# Tuning a minibinder against an anti-sigma factor

The target is an anti-sigma factor from Oceanospirillaceae, or possibly one domain of it.

Target sequence: MLINADLAEPAIVRSDHYEWSPSPQKGVERMMLDRIGEEKARATTIVRYQEGSSFPLHPHPGGEEIFVLDGTFCDETGSFPKGTYIRNPPNSVHSPFCPDGATIFVKLRQMHDTENHFLRVDTLDPDNWVNHQNGRNECLLHQDEHEFVSLQILRPQSIFNAPVGALVEWLIIKGEVFFSGEVHAAGSWIRLPKGSLKQLMTKDQGSCFYQKVVKA

Its site spans strands and loops. The target's F55 to P61 stretch offers rings and nonpolar surface, while R30, R35, E38, E39, K40 and R109 supply charge. The 65-residue binder meets it with helix 2, helix 3 and the loop between them.

Starting binder: DEEILKKIFKKLKMDEEEIKAFEGYLIQDVDDSPDQEFTEEELKELAEEALEIYKQYKKKKKKKK

Modelled complex:
Amino acid sequence: MLINADLAEPAIVRSDHYEWSPSPQKGVERMMLDRIGEEKARATTIVRYQEGSSFPLHPHPGGEEIFVLDGTFCDETGSFPKGTYIRNPPNSVHSPFCPDGATIFVKLRQMHDTENHFLRVDTLDPDNWVNHQNGRNECLLHQDEHEFVSLQILRPQSIFNAPVGALVEWLIIKGEVFFSGEVHAAGSWIRLPKGSLKQLMTKDQGSCFYQKVVKA
Amino acid sequence: DEEILKKIFKKLKMDEEEIKAFEGYLIQDVDDSPDQEFTEEELKELAEEALEIYKQYKKKKKKKK
Repeated sequence: MLINADLAEPAIVRSDHYEWSPSPQKGVERMMLDRIGEEKARATTIVRYQEGSSFPLHPHPGGEEIFVLDGTFCDETGSFPKGTYIRNPPNSVHSPFCPDGATIFVKLRQMHDTENHFLRVDTLDPDNWVNHQNGRNECLLHQDEHEFVSLQILRPQSIFNAPVGALVEWLIIKGEVFFSGEVHAAGSWIRLPKGSLKQLMTKDQGSCFYQKVVKA
Repeated sequence: DEEILKKIFKKLKMDEEEIKAFEGYLIQDVDDSPDQEFTEEELKELAEEALEIYKQYKKKKKKKK
């Protein structure tokens, strides 16, 4: 199943246009954002877990990135509340559970096969943030030669530009942004191809958003 | 398809833990949609991949103990 599968085209999913699909796993719902490929597809999904969900041990051959949007996501390595960013490298194996439920932003099969480190970043820790001259705050989540992943906080009445030469992905976490003359509230997802103009604006409210910049 | 999967599990001589890991892989990583059908050969290839990863995981866990 292909969803927003042309990386050369803009893809937008607005939070008020979500279409939740049940998972074969009881108590799990998915909002699929993109899916590219066949049975071993790269996928970007919002996943909602009911309270008390648990899952058998399973592998992720292409790795797994997670950002916890709500609740608490747990596995053998710890308990990860709202605001935790997680990277599980290719060929990692885990048995997750969500005692109080959780909503996560998850990306599958999008890591380079040379990545071999587990990463956990607490984005609620102010020591993980830097303040830029224009009042923008930034939390580095991950950086390598292929990508730069961060959270961004913009003050009201701000303009933010991402590199034209890169593929860029945004998930609005808090507040709202304006893109191409339209408002995008929290939960809205935007992926923009190389060579496109990448400008966000804030007006009366600031915003927090996830940004992935794919360099190569 | 339960009948195809049972055939694969028997052919690959998978134990109970290995079967659970593969079933978890299908649901949590492959995103096996009810409307999407895999061939028997595709399912076998996915099972072989999951089994190899799970065997390496068990080796690492044994060394930690």

Every structure and outcome described here is a computational prediction, not a measurement. Each step alters the running best, initially the starting design, and is compared with it. All substitutions are in the binder.

## E42->Q

What does E42->Q do in helix 3? Predicted affinity falls sharply, and the substitution is dropped. Binder E42 rests against target E39, so removing its charge might be expected to relieve repulsion. Yet the variant cannot be placed reliably on the target, and the old contacts do not explain why.

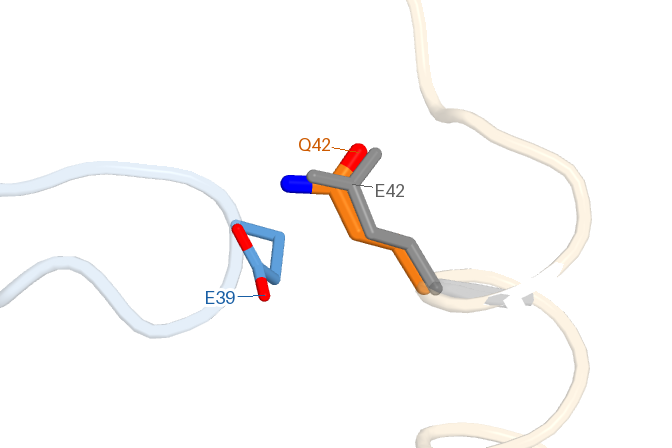
E42->Q near target E39, overlaid on the earlier pose, with the old side chain gray, the new one orange and target residues blue. Only one of the repeated predictions is pictured each time, with dashes for its possible hydrogen bonds; the text counts only contacts that most of the models share.

## E49->Y

How does helix 3 respond to E49->Y? The design ranks far worse and is set aside. The glutamate forms salt bridges with target K40 and R109 and touches P61. Tyrosine is bulkier and uncharged, which may explain why no dependable binding arrangement emerges.

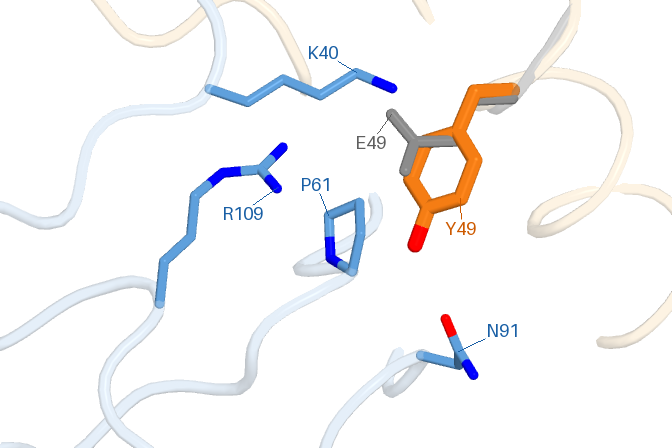
E49->Y, overlaid on the earlier pose, with target K40, P61, N91 and R109.

## A50->P

And A50->P, one position along? It is predicted to destabilize the complex severely, so alanine stays. Binder A50 only grazes target P59, and the variant's placement is uncertain. Proline lacks the backbone NH that a helix needs, so distortion of helix 3 is a plausible cause.

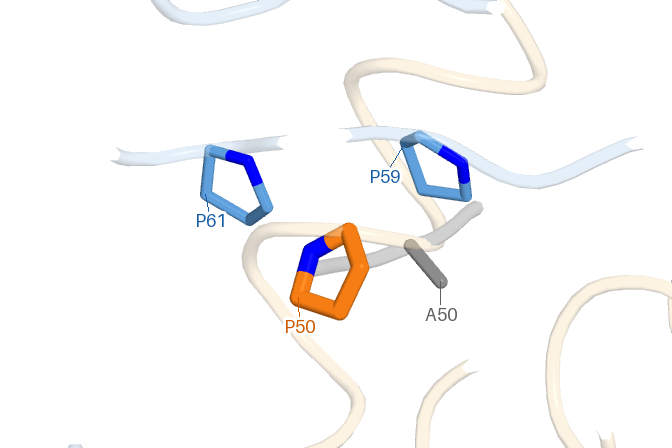
A50->P with target P59 and P61.

## F38->Y

What comes of F38->Y in the binder's loop? It ranks worse and is not kept. The phenylalanine lies against target E39. Tyrosine adds only a hydroxyl, but without a trustworthy model of the complex, the reason for the loss is unclear.

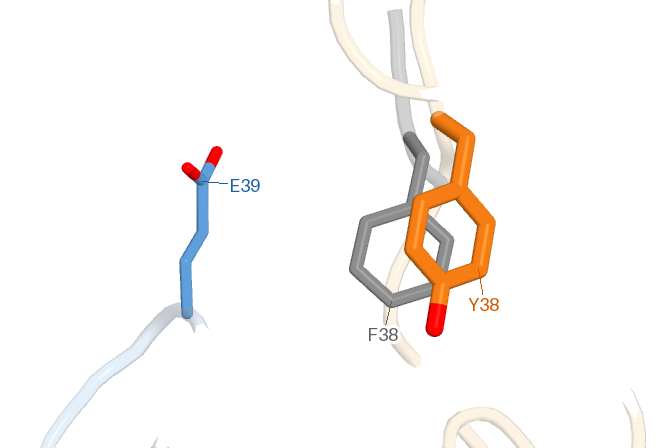
F38->Y beside target E39.

## G24->A and I53->D

How do G24->A in helix 2 and I53->D in helix 3 fare together? They are predicted to weaken binding greatly, and both are discarded. Binder G24 just brushes target H58, whereas I53 sits against target P59, P61 and N91. The variant has no reliable placement. Burying a charge beside prolines is the likelier problem, though this step cannot separate the substitutions.

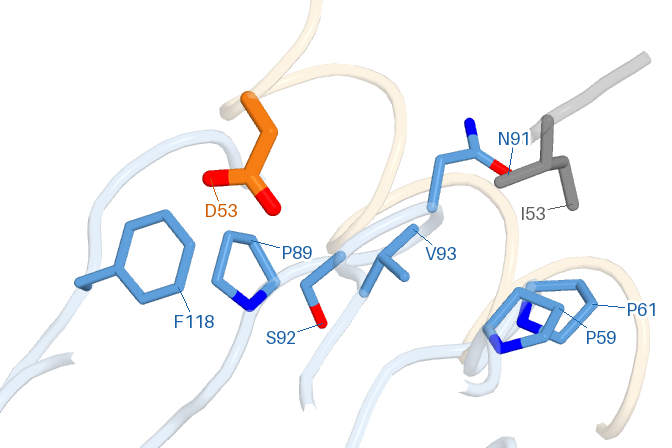
I53->D, overlaid on the earlier pose, with target residues including P59, P61 and N91.

## A21->F

What happens with A21->F in helix 2? Predicted affinity rises sharply, making this the running best. Alanine hardly reaches target L57, H58 and P59, but phenylalanine presses against them and extends to V93. The ring probably fills a vacant, largely nonpolar space. That apparently outweighs the loss of binder Y54's contact with target L57 and binder E49's salt bridge to target R109.

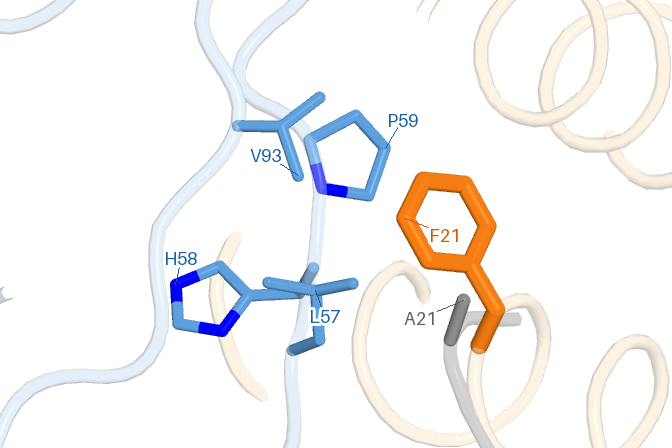
A21->F with target L57, H58, P59 and V93.

## D29->N and Q36->A

Where do D29->N in helix 2 and Q36->A in the loop lead? Predicted affinity decreases steeply, and neither is retained. Asparagine keeps the hydrogen bond to target H60 and adds one to the P59 backbone, but gives up the salt bridge to R109. Alanine loses binder Q36's hydrogen bond to target R35. Either loss could matter, even though binder E49 pairs with target R109 again.

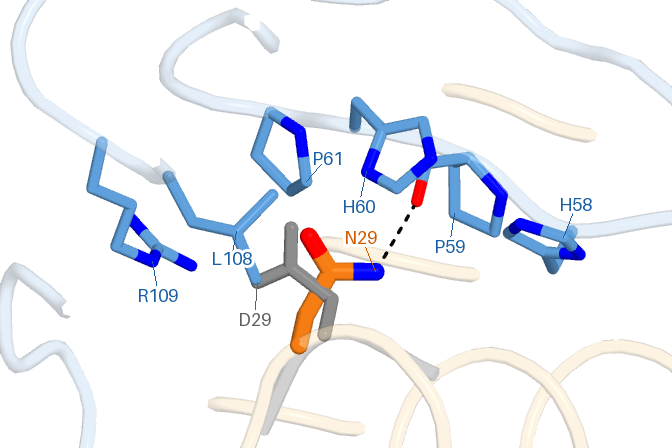
D29->N with target P59, H60, P61 and R109.

## L46->Q and Y57->F

What follows from L46->Q and Y57->F, both in helix 3? The pair ranks worse, leaving the running best unchanged. Glutamine gains a hydrogen bond to the backbone of target E39 but loses leucine's contact with K40. Binder F57 touches target L57 and V93 just as tyrosine does. The contacts point tentatively to position 46, but neither substitution is tested alone.

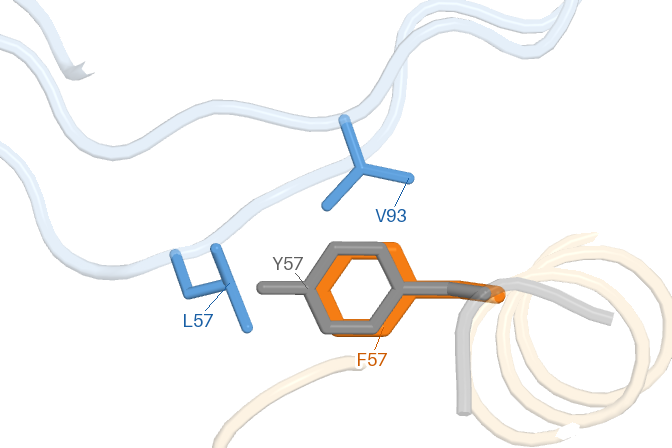
Y57->F with target L57 and V93.

## Q28->H, D31->E and E42->Q

What about Q28->H in helix 2, D31->E in the loop and E42->Q in helix 3? Together they are predicted to strengthen binding, and all three enter the running best. Histidine keeps contact with target F55 and H58 and adds Q25. Aspartate scarcely meets target R30, while the longer glutamate lies against R30 and L108. Binder Q42 replaces a like-charge encounter with hydrogen bonds to target E38 and E39.

No one substitution can take the credit. E42->Q alone ranks far worse in the starting design, so its effect may depend on its surroundings.

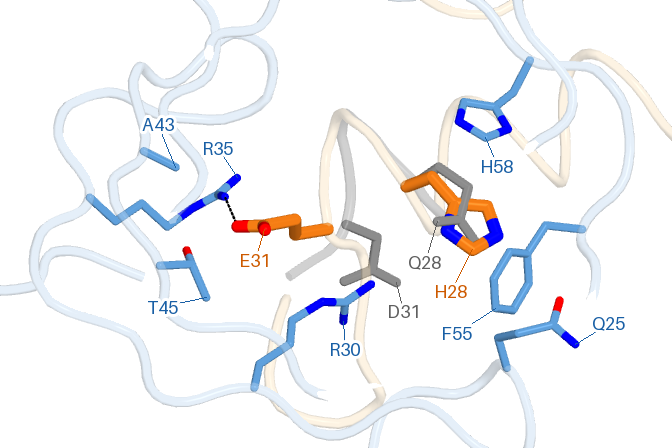
Q28->H and D31->E with target residues including Q25, R30, F55 and H58.

## Y25->H

How does Y25->H play out in helix 2? Predicted affinity falls, so tyrosine remains. Both rings contact target P59 and P61, but histidine lacks tyrosine's hydrogen bond to R109. Its smaller, more polar ring may also be a poorer partner for the prolines, and this step cannot distinguish those explanations.

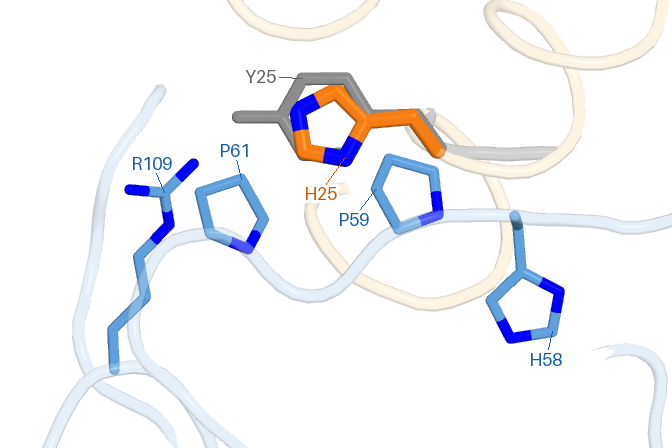
Y25->H with target H58, P59, P61 and R109.

## E31->D, F38->L and E49->K

What results from E31->D and F38->L in the loop, plus E49->K in helix 3? The design ranks far worse and is abandoned. Beforehand, binder E31 touches target R30 and L108, binder F38 touches target E38 and E39, and binder E49 touches target P61. Afterward, the binder's position is uncertain. Shorter loop side chains could cost contact, and lysine could repel target K40 and R109.

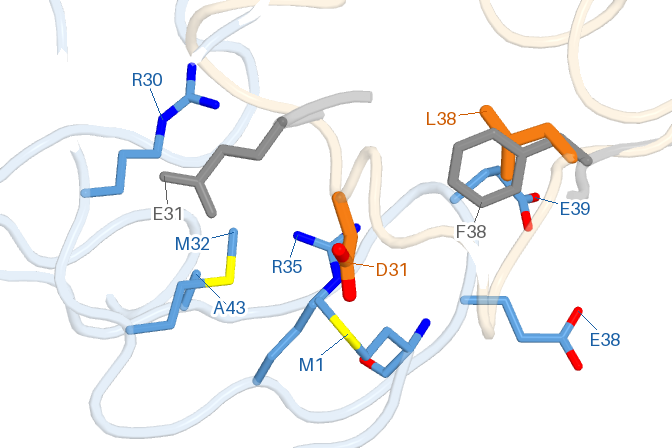
E31->D and F38->L, overlaid on the earlier pose, with target residues including R30, E38 and E39.

## Y25->W and E31->D

What if Y25->W accompanies E31->D? Predicted affinity decreases greatly, and the running best stands. Tryptophan keeps contact with target P59 and P61 and reaches K40, but loses the hydrogen bond to R109. Aspartate gains a salt bridge to target R30 while giving up the close fit against R30 and L108. The large ring or the shortened acid may be responsible, and the new salt bridge does not rescue the design.

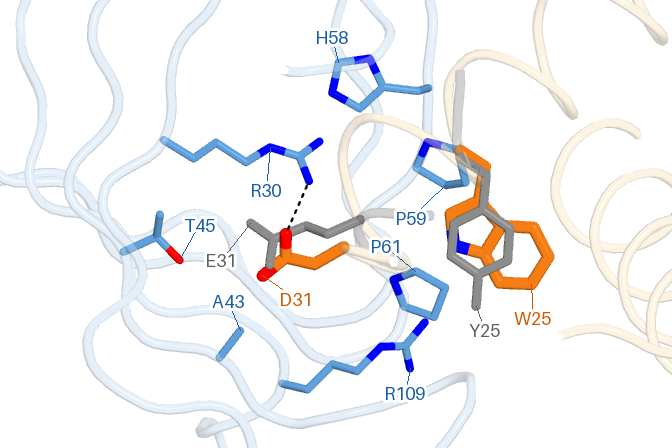
Y25->W and E31->D with target residues including R30, P59, P61 and R109.

## G24->A and Y25->F

How do the neighbors G24->A and Y25->F perform in helix 2? They are predicted to stabilize the complex and become part of the running best. Alanine, which also favors helices, settles against target P56 and H58, where glycine only skims H58. Phenylalanine retains contact with target P59 and P61 without the hydrogen bond to R109. Elsewhere, binder E31 now rests against target T45.

The gain belongs to the pair, but it suggests that the tyrosine hydroxyl is dispensable here. It also strengthens the suspicion against I53->D in the earlier step.

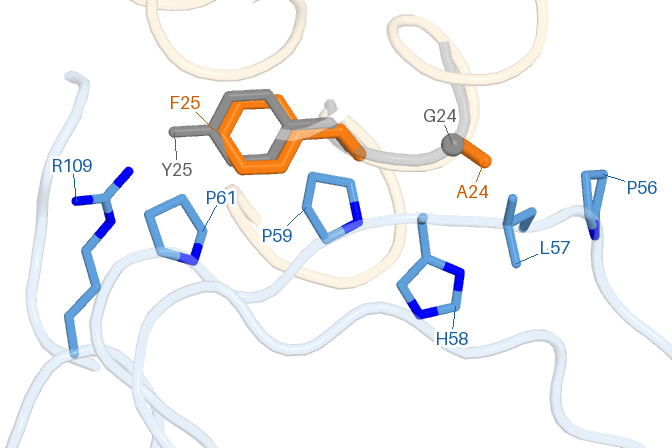
G24->A and Y25->F with target P56, H58, P59, P61 and R109.

## F25->D

What does F25->D bring to the same helix? It is predicted to weaken binding severely, so phenylalanine stays. Aspartate touches target P59 but no longer P61, and forms no salt bridge with nearby R109. Binder E31 also loses its hold on target T45. Together with the histidine result, this suggests that the prolines favor a nonpolar ring.

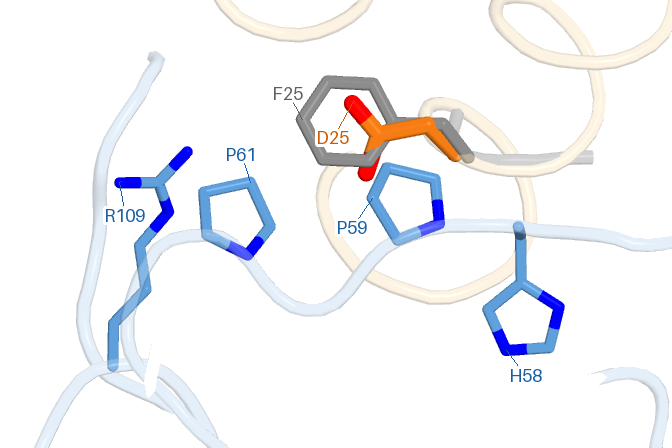
F25->D with target H58, P59, P61 and R109.

## E31->A and Q42->E

How do E31->A in the loop and Q42->E in helix 3 compare? The variant ranks worse and is not carried forward. Binder E31 lies against target R30, T45 and L108 and hydrogen-bonds to T45, whereas alanine offers only a backbone hydrogen bond to R30. At binder position 42, hydrogen bonds to target E38 and E39 give way to like charges close together. Either change may contribute, despite a new salt bridge from binder D32 to target R35.

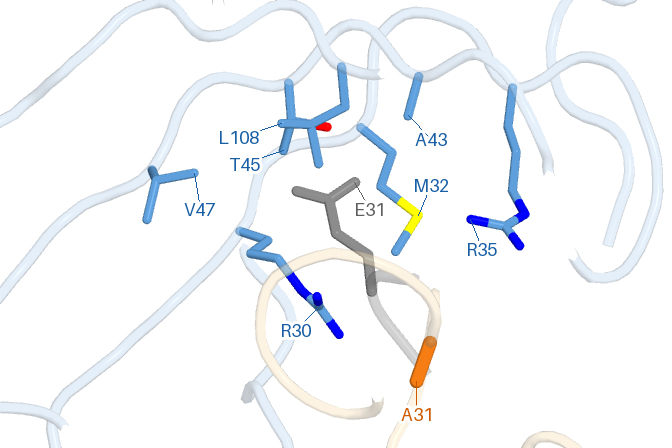
E31->A with target residues including R30, T45 and L108.

## F21->L

What is the effect of F21->L in helix 2? Predicted affinity is essentially unchanged, and the running best keeps phenylalanine. Leucine still contacts target L57, H58 and P59, though not V93, and binder Y54 returns to target L57. Nonpolar bulk therefore seems to matter more here than aromaticity.

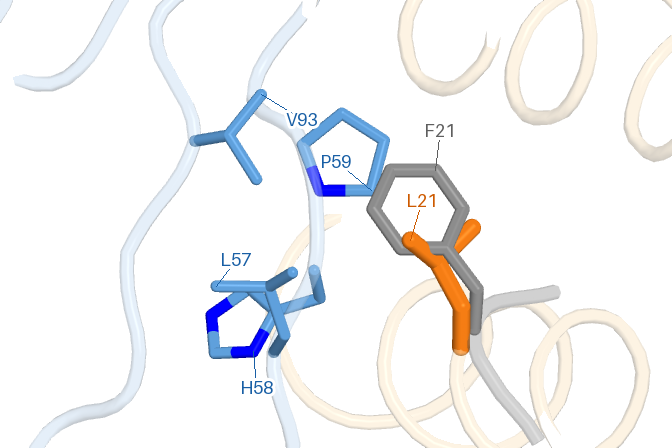
F21->L with target L57, H58, P59 and V93.

## What this target wants from a binder

The best design overall carries A21->F, G24->A, Y25->F, Q28->H, D31->E and E42->Q. It ranks far better than the start, and its interface is predicted with confidence.

Final binder: DEEILKKIFKKLKMDEEEIKFFEAFLIHDVEDSPDQEFTEEQLKELAEEALEIYKQYKKKKKKKK

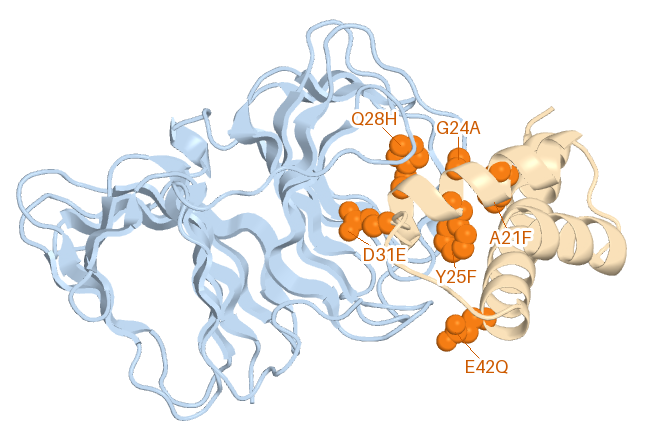
The final complex, with the target pale blue, the binder pale orange and side chains that differ from the start as orange spheres.

The predictions favor nonpolar coverage of the target's P56 to P61 stretch. The clearest single gain is bulk at binder position 21, where phenylalanine and leucine perform similarly. Alanine at 24 and phenylalanine at 25 are favored as a pair, while binder I53 and Y57 extend the coverage to target N91 and V93.

Around that patch, the preferred binder has H28 against target F55 and H58, a long acid at 31 reaching target R30, T45 and L108, and a neutral amide at 42 facing target E38 and E39. These were gained together, so their separate worth is uncertain. It also keeps the acids D29 and E49 near target R109, and nonpolar F38 and L46 against target E39.

The predictions argue against histidine or aspartate at binder position 25, tyrosine at 38 or 49, and proline at 50. On the less certain evidence of combined substitutions, they also discourage tryptophan at 25, neutralizing 29, shortening 31, an acid at 53 and a positive charge at 49.